# Minibinder edits against an AMP-binding enzyme C-terminal domain

The target is an AMP-binding enzyme C-terminal domain-containing protein from Paenibacillaceae.

Target sequence: MGCFDQDGYLYLLDRNKDMIIVNGANVYCSEVEAALSKHPLIVEIAVIGTPLPVEGEEVTAVVVLAPGSKLTIGQLQAFVQDRIAPHKIPTRMEIVESLARTSVGKIDKAAIRRPFWAGRTRMIN

Starting binder sequence: SRKLRKLRGYAVRFERMAENFEEEVEEVIELIKEGKDRKEIIRNLKMLEKMEELLSKMALEMIEELQ

The two are predicted to dock like this:
Amino acid sequence: MGCFDQDGYLYLLDRNKDMIIVNGANVYCSEVEAALSKHPLIVEIAVIGTPLPVEGEEVTAVVVLAPGSKLTIGQLQAFVQDRIAPHKIPTRMEIVESLARTSVGKIDKAAIRRPFWAGRTRMIN
Amino acid sequence: SRKLRKLRGYAVRFERMAENFEEEVEEVIELIKEGKDRKEIIRNLKMLEKMEELLSKMALEMIEELQ
């Protein structure tokens, strides 16, 4: 009994590291990043998958905004809705001061992704 | 089946977008309570209209998946 079909998906994901599976379809983070980078208030962006409460993942935009500016998830969705398909549109946005980078200066998506996947449910004492 | 699993995924995504919409509605209500400028309120209402359009598009995708 295979819990996952599942090892086949692992081989495919190895080919496309910058990819999220939503609604059984591949969402390429670079497509979403390209569309959102056109927003005048977004200075830098990393699109990642983050866990949903029960199962699966959602598209999350981690953004650095222009100094002193504000942007809500609704404003982001309204901006991008005619540029990419509905299932690719982020449902979560995280505003950060800077994006983690590797020692050679490339955006480090593993580092950015790690906090969202490590202990996403807080323990209440 | 793969179709039912895919449809469930769309439904979860639809729910997330509906939650995003509800959060923005609450923000607009607060703007009104605070007596904010009418232009700002109108701008936010126009944002909500676009988000409703997005929800409609998502529902259409779900319908297309069943056909």
């Amino acid at each position: 009994m295979g819990c996952f079909d599942q090892d086949g998906y692992l081989y495919l994901l190895d080919r496309n590291k910058d990819m999220i599976i939503v609604n059984g379809a591949n969402v390429y983070c670079s497509e979403v990043e390209a569309a959102l980078s056109k927003h005048p208030l977004i200075v830098e962006i990393a699109v990642i998958g983050t866990p949903l409460p029960v199962e699966g993942e959602e598209v999350t935009a981690v953004v650095v905004l222009a100094p002193g500016s504000k942007l809500t998830i609704g404003q982001l969705q309204a901006f991008v809705q005619d540029r990419i398909a509905p299932h690719k549109i982020p449902t979560r946005m995280e505003i950060v001061e800077s994006l983690a980078r590797t020692s050679v200066g490339k955006i480090d998506k593993a580092a950015i992704r790690r906090p969202f996947w490590a202990g996403r449910t807080r323990m209440i004492n | 089946s793969r179709k039912l699993r895919k449809l469930r995924g769309y439904a979860v995504r639809f729910e997330r977008m509906a939650e995003n919409f509800e959060e923005e509605v609450e923000e607009v209500i607060e703007l009104i309570k605070e007596g904010k400028d009418r232009k700002e309120i109108i701008r936010n209402l126009k944002m909500l209209e676009k988000m409703e359009e997005l929800l409609s598009k998502m529902a259409l995708e779900m319908i297309e998946e069943l056909q």

All structures and binding effects described here are computer predictions, not laboratory measurements.

Trial 1. The binder edits are tyrosine 10 to isoleucine, arginine 13 to glutamine and asparagine 20 to tryptophan in helix 1, and lysine 50 to asparagine in helix 2. On the target, Tyr10 touches Asn23, Arg13 hydrogen-bonds to the backbone of His87 and Ile89, Asn20 bonds to Gln77 and the Thr91 backbone, and Lys50 meets Ala78. In summary, the prediction is a large setback. The variant finds no reliable binding position. Tryptophan may be too bulky for the polar site at position 20, though any of the edits could be responsible.

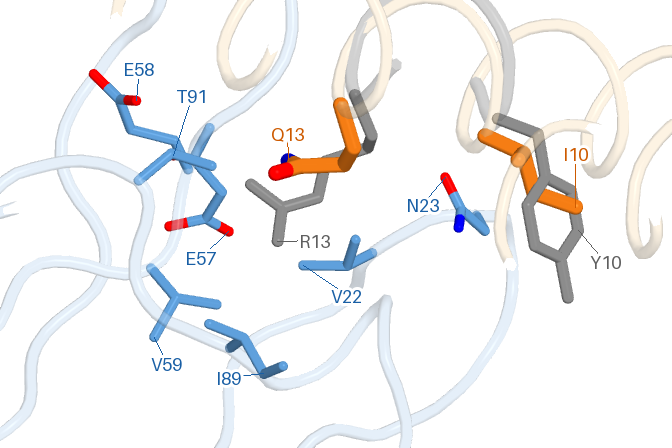
Binder edits arginine 13 to glutamine and tyrosine 10 to isoleucine, overlaid on the earlier pose, with old side chains gray, new ones orange and target residues, including Val22 and Asn23, blue. Only one of the repeated predictions is pictured each time, with dashes for its possible hydrogen bonds; the text goes by what most predictions agree on, which may be fewer bonds.

Trial 2. Binder tyrosine 10 goes to methionine and arginine 13 to asparagine, replacing residues that lie against the target's Asn23 and Val22, respectively. The pair appears to improve predicted binding and is carried forward. Met10 keeps the contact and backbone hydrogen bond with Asn23, while Asn13 gives up the arginine's hydrogen bonds and only grazes the target. Those bonds are evidently dispensable, but the contacts do not explain the gain.

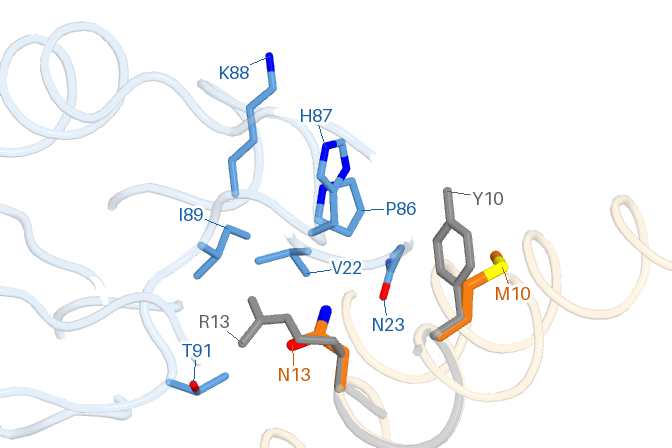
Binder edits arginine 13 to asparagine and tyrosine 10 to methionine, near target Val22, Asn23, His87 and Ile89.

Trial 3. Binder methionine 17 goes to leucine and lysine 57 to tyrosine. Met17 rests on the target's Ile89 and Thr91, and Lys57 forms a salt bridge with its Asp82. The predicted affinity trails that of the best design so far. Leu17 keeps only Thr91, and Tyr57 lies against Pro86 without the salt bridge. Either leucine's shorter reach or the lost charge could account for the drop.

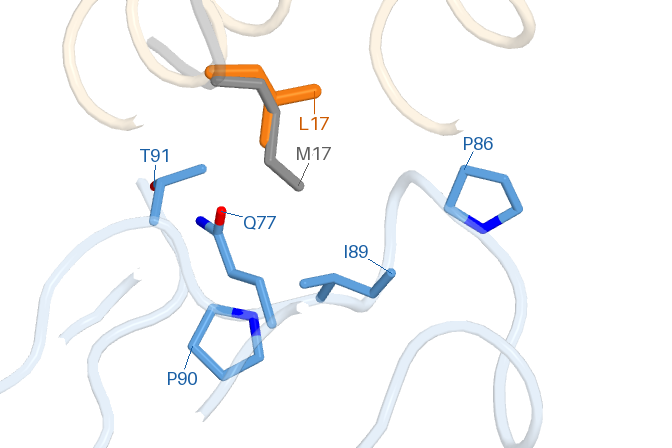
Binder edit methionine 17 to leucine, near target Ile89 and Thr91.

Trial 4. In binder helix 2, glutamate 53 goes to lysine and leucine 54 to isoleucine. Glu53 only brushes the target's Gln81, and Leu54 touches its Pro86 and Ile89. Placed in the best design so far, the edits shift predicted binding favorably, and both are kept. Lys53 now lies against Gln81, and Ile54 reaches Gln77, Gln81 and Ile89. Binder Met17 also gains Gln77. A closer fit along this target helix may outweigh the losses, which include binder Arg16's hydrogen bond to Thr91.

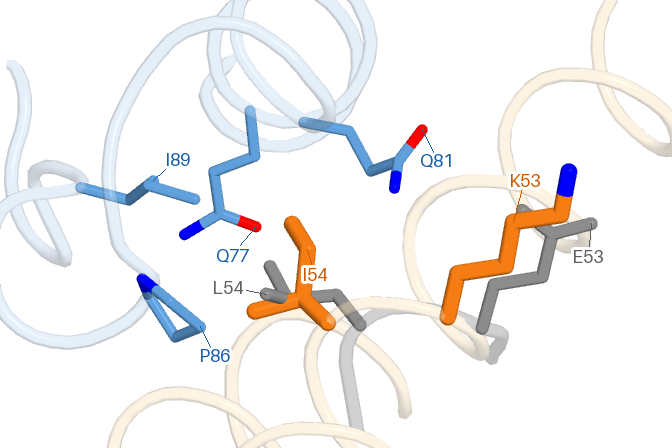
Binder edits leucine 54 to isoleucine and glutamate 53 to lysine, near target Gln77, Gln81, Pro86 and Ile89.

Trial 5. The binder edits are valine 12 to isoleucine, glutamate 27 to arginine, arginine 43 to glutamate and methionine 51 to valine. Val12 skims the target's Leu52, Met51 covers its Gly74, and the other two make no lasting contact. The predicted result is an improvement, and all four are carried forward. Arg27 reaches Thr72 and Val51 still covers Gly74, while Ile12 stays marginal and Glu43 stays clear of the target. Binder Arg16 regains its bond to Thr91, and binder Asn20 now rests against that residue too. Compact valine may let the helices settle closer over the glycine, but its effect is not isolated.

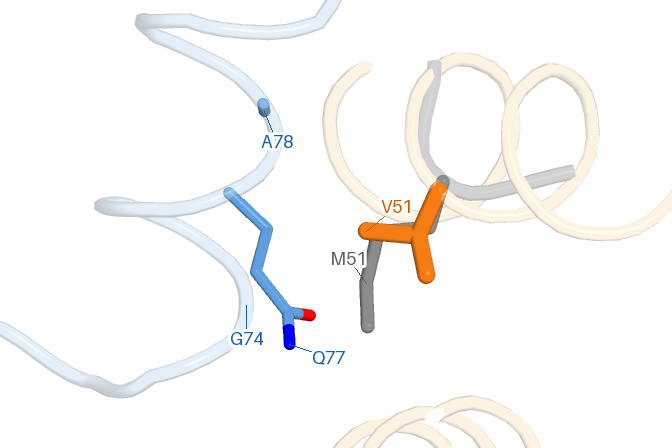
Binder edit methionine 51 to valine, near target Gly74, Gln77 and Ala78.

Trial 6. Binder lysine 53 goes to glutamine and methionine 58 to phenylalanine. The old residues touch the target's Gln81 and Pro86, respectively. The pair appears to impair predicted binding severely. Gln53 hydrogen-bonds to Gln81 and Phe58 adds His87, but binder Met17, Met47 and Lys50 lose their contacts with Gln77, Ala78 and Gln81, respectively. The rigid ring may lever the binder away from that target helix.

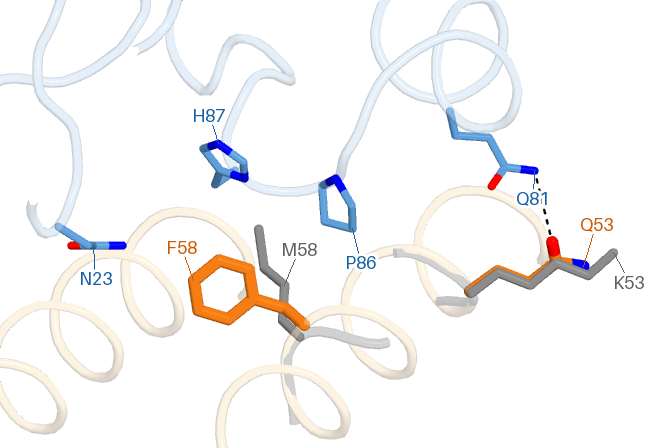
Binder edits methionine 58 to phenylalanine and lysine 53 to glutamine, near target Gln81, Pro86 and His87.

Trial 7. Binder leucine 31 goes to methionine and glutamate 61 to aspartate. Leu31 has no stable target contact, and Glu61 just grazes the target's Pro86. The predicted affinity roughly equals that of the best design so far, which stays unchanged. The new residues are equally peripheral, which probably explains why these conservative swaps matter little.

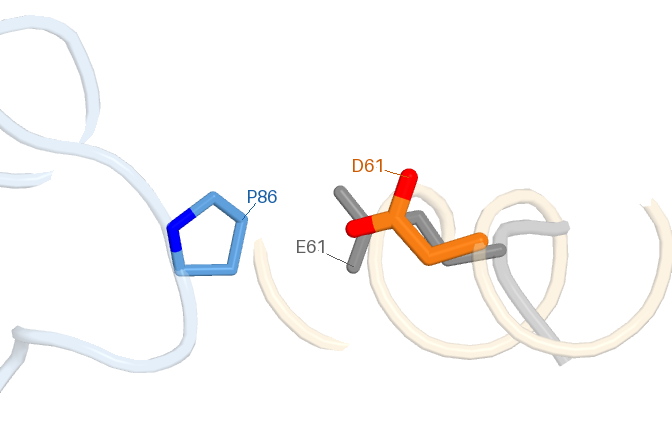
Binder edit glutamate 61 to aspartate, near target Pro86.

Trial 8. Binder glutamate 49 goes to lysine and lysine 57 to arginine. Glu49 makes no lasting target contact, and Lys57 now leans on the target's Pro86. These edits leave predicted binding about where it was and are not kept. Lys49 stays off the interface, while Arg57 retains Pro86 and adds a hydrogen bond to the Gln81 backbone. Either long, positive side chain seems to serve at position 57.

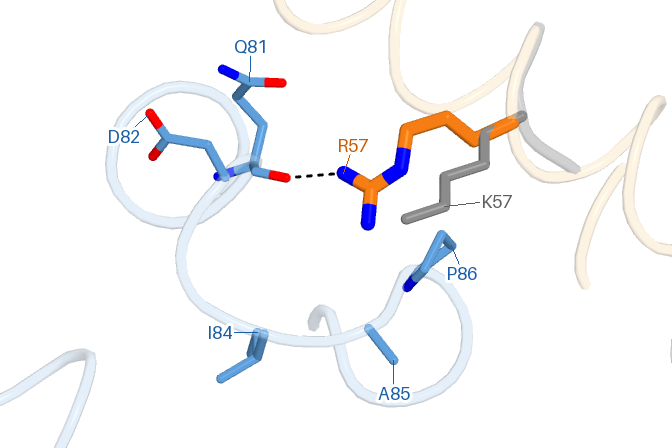
Binder edit lysine 57 to arginine, near target Gln81, Asp82 and Pro86.

Trial 9. The binder edits are arginine 16 to glutamine, methionine 17 to lysine, glutamate 24 to glutamine and lysine 57 to tyrosine. On the target, Arg16 forms a salt bridge with Glu58 and touches Leu52 and Thr91, Met17 meets Gln77 and Ile89, Glu24 hydrogen-bonds to Thr72 and the Gly74 backbone, and Lys57 touches Pro86. The predicted outcome is a major setback. No dependable pose emerges. Placing a charged lysine against hydrophobic Ile89 is one plausible cause among several.

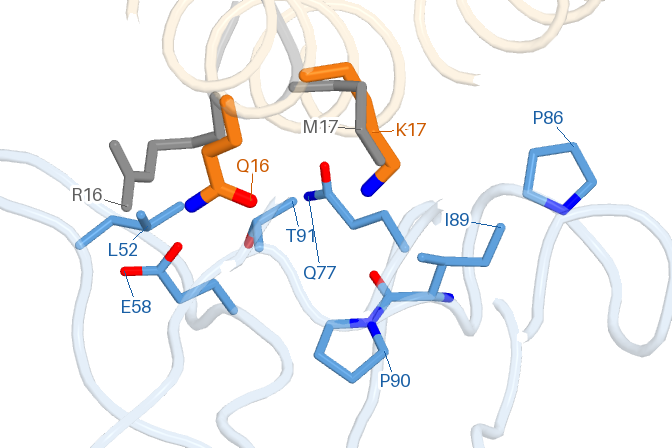
Binder edits arginine 16 to glutamine and methionine 17 to lysine, overlaid on the earlier pose near target Leu52, Glu58, Ile89 and Thr91.

Trial 10. Binder arginine 8 goes to leucine, glutamate 24 to glutamine, arginine 27 to valine and methionine 58 to phenylalanine. On the target, Arg8 pairs with Glu55, Glu24 bonds to Thr72 and Gly74, Arg27 touches Thr72, and Met58 touches Pro86. The set appears to weaken predicted binding sharply. The binder's placement becomes uncertain. Gly74 lies near the start of a target helix, where free backbone NH groups favor a negative partner, so neutralizing Glu24 may contribute.

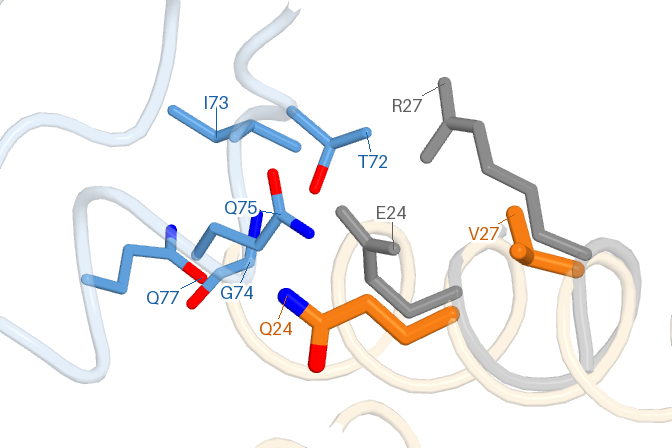
Binder edits glutamate 24 to glutamine and arginine 27 to valine, overlaid on the earlier pose near target Thr72 and Gly74.

Trial 11. Binder arginine 16 goes to leucine and isoleucine 54 to valine. Arg16 has its salt bridge to the target's Glu58 and its bond to the Thr91 backbone, and Ile54 touches the target's Gln77, Gln81 and Ile89. The computed affinity about matches that of the best design so far, so neither edit is adopted. Leu16 loses both polar links but lies against Leu52, Glu58 and Thr91, and Val54 trades Gln77 for Pro86. Covering this patch may matter more than charge at position 16.

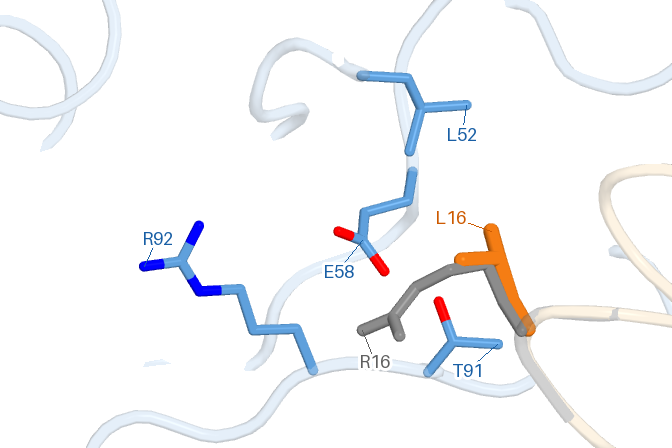
Binder edit arginine 16 to leucine, near target Leu52, Glu58 and Thr91.

Trial 12. Binder glutamate 24 goes to histidine and lysine 50 to tyrosine. Glu24 bonds to the target's Thr72 and Gly74, and Lys50 lies along its Ala78 and Gln81. In the best design so far, the pair shifts predicted binding very unfavorably. The new contacts cannot be read because the pose is unreliable. Histidine lacks the negative charge that probably suits the helix start, and tyrosine may fit poorly where a flexible lysine lay.

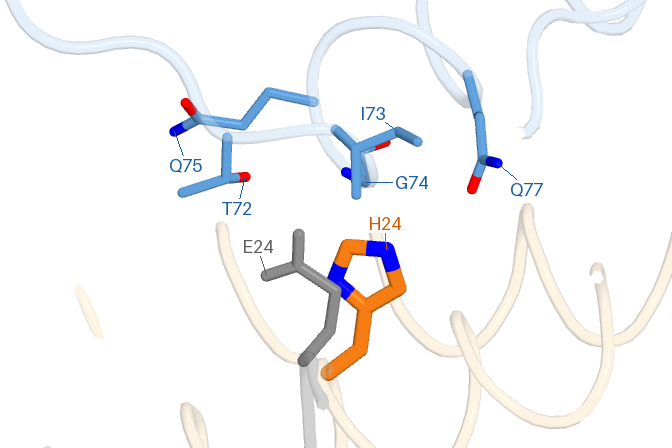
Binder edit glutamate 24 to histidine, near target Thr72, Gly74 and Gln75.

Trial 13. Binder arginine 27 goes to leucine and lysine 57 to asparagine. The old residues touch the target's Thr72 and Pro86, respectively. In summary, a setback is predicted. Leu27 keeps Thr72, but Asn57 only brushes Gln81 and Pro86. Asparagine may be too short to cover the proline, although both edits also remove a positive charge.

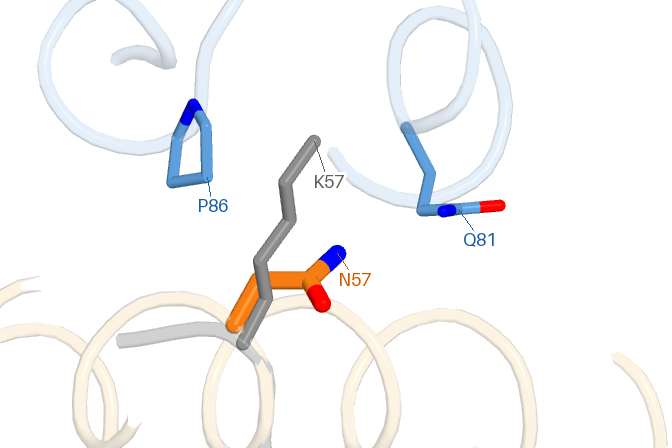
Binder edit lysine 57 to asparagine, near target Gln81 and Pro86.

Trial 14. The binder edits are arginine 16 to threonine, lysine 50 to leucine, valine 51 to asparagine and lysine 57 to leucine. On the target, Arg16 spans Leu52, Glu58 and Thr91, Lys50 meets Ala78 and Gln81, Val51 covers Gly74, and Lys57 meets Pro86. Together the edits appear to impair predicted binding greatly. No trustworthy complex results. Threonine may cover too little at position 16, and asparagine puts a polar group into a nonpolar contact.

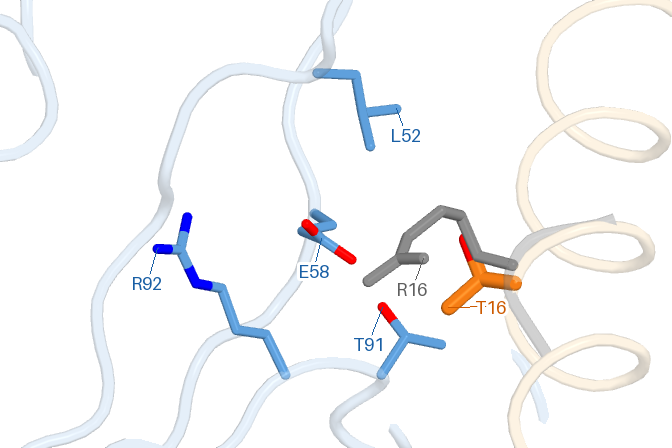
Binder edit arginine 16 to threonine, overlaid on the earlier pose near target Leu52, Glu58 and Thr91.

Trial 15. Binder arginine 8 goes to leucine, asparagine 44 to arginine, lysine 50 to glutamate and valine 51 to lysine. On the target, Arg8 pairs with Glu55, Asn44 skims Gln75, Lys50 touches Ala78 and Gln81, and Val51 touches Gly74. The expected affinity falls far below that of the best design so far. The binder has no well-defined position. A long, charged residue over Gly74 could be at fault, as could the charge reversal at position 50.

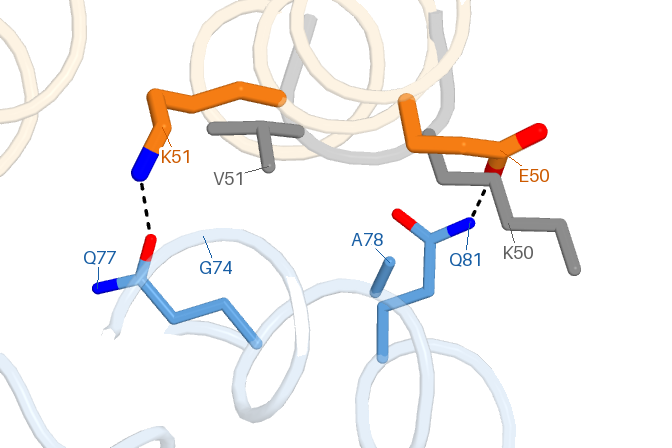
Binder edits lysine 50 to glutamate and valine 51 to lysine, near target Gly74, Ala78 and Gln81.

Trial 16. Binder methionine 10 goes to threonine and asparagine 20 to threonine. Met10 touches the target's Asn23, while Asn20 sits against its Ile73 and hydrogen-bonds to Gln77 and the Thr91 backbone. The edits move predicted binding strongly in the wrong direction. The pose is again uncertain. Threonine probably cannot bridge two partners as asparagine's amide does, and its branched side chain is less favorable in a helix.

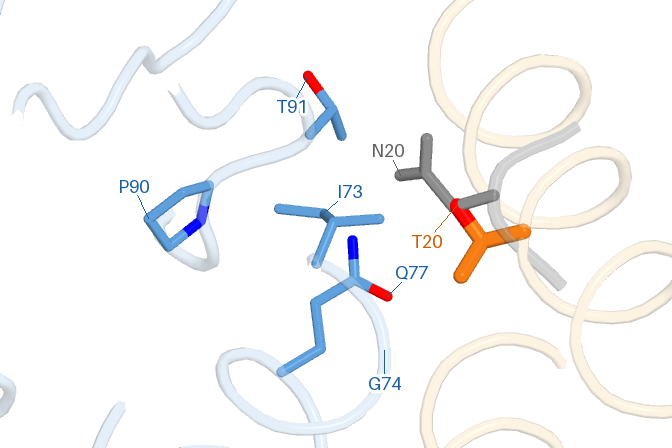
Binder edit asparagine 20 to threonine, near target Ile73, Gln77 and Thr91.

Trial 17. Binder arginine 8 goes to lysine and isoleucine 12 to leucine. Arg8 forms a salt bridge with the target's Glu55, and Ile12 grazes its Leu52 and Glu55. The prediction is a roughly neutral change, and the edits are not kept. Lys8 only brushes Glu55, and Leu12 has no lasting contact. This edge of the interface seems to tolerate looser contact, at least while the positive charge remains.

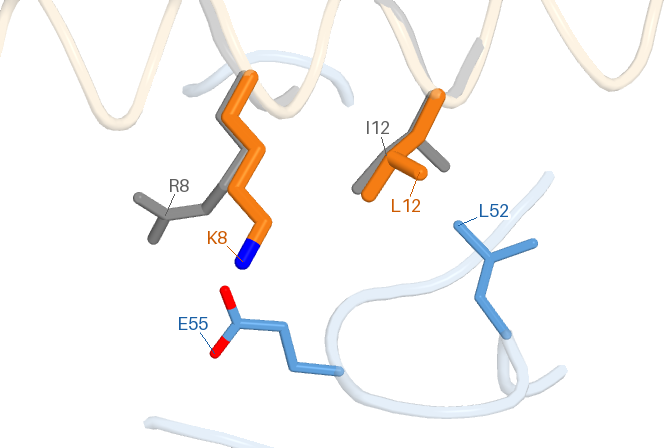
Binder edits arginine 8 to lysine and isoleucine 12 to leucine, near target Leu52 and Glu55.

The best design overall comes from trial 5 and also carries the edits of trials 2 and 4. It is predicted to bind far better than the starting design, with a confidently modelled interface.

Final binder sequence: SRKLRKLRGMAINFERMAENFEEEVERVIELIKEGKDRKEIIENLKMLEKVEKILSKMALEMIEELQ

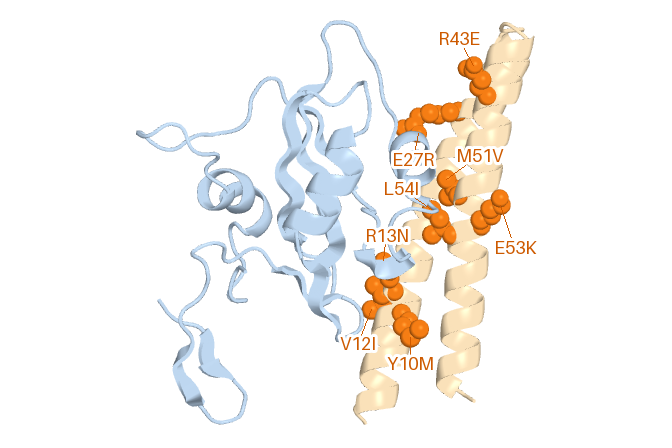
The final complex, with the target pale blue, the binder pale orange and side chains that differ from the start as orange spheres.

The predictions favor a binder whose two helices cover the target's Thr72 to Gln81 stretch and its Pro86 to Thr91 segment. Most edits were made in groups, so the preferences at single positions are inferences.

In binder helix 1, the favored polar anchors are Asn20, bridging the target's Gln77 and Thr91, and Glu24, at its Thr72 and Gly74. Every variant replacing either is predicted to be much worse. Flexible methionines suit position 17, against the target's Ile89, and position 10, against its Asn23. Arginine or leucine can cover the target's Leu52 and Thr91 from position 16. Position 8 seems to prefer a positive residue near the target's Glu55, and position 13 needs no strong contact.

In binder helix 2, the predictions favor small, nonpolar valine at 51 over the target's Gly74, and isoleucine or valine at 54 against its Ile89. Lysines at 50 and 53 suit the target's Gln81, while lysine or arginine at 57 and methionine at 58 suit its Pro86. They argue against replacing Lys50, and against polar or charged residues at 51, lysine at 17, uncharged residues at 57 and phenylalanine at 58.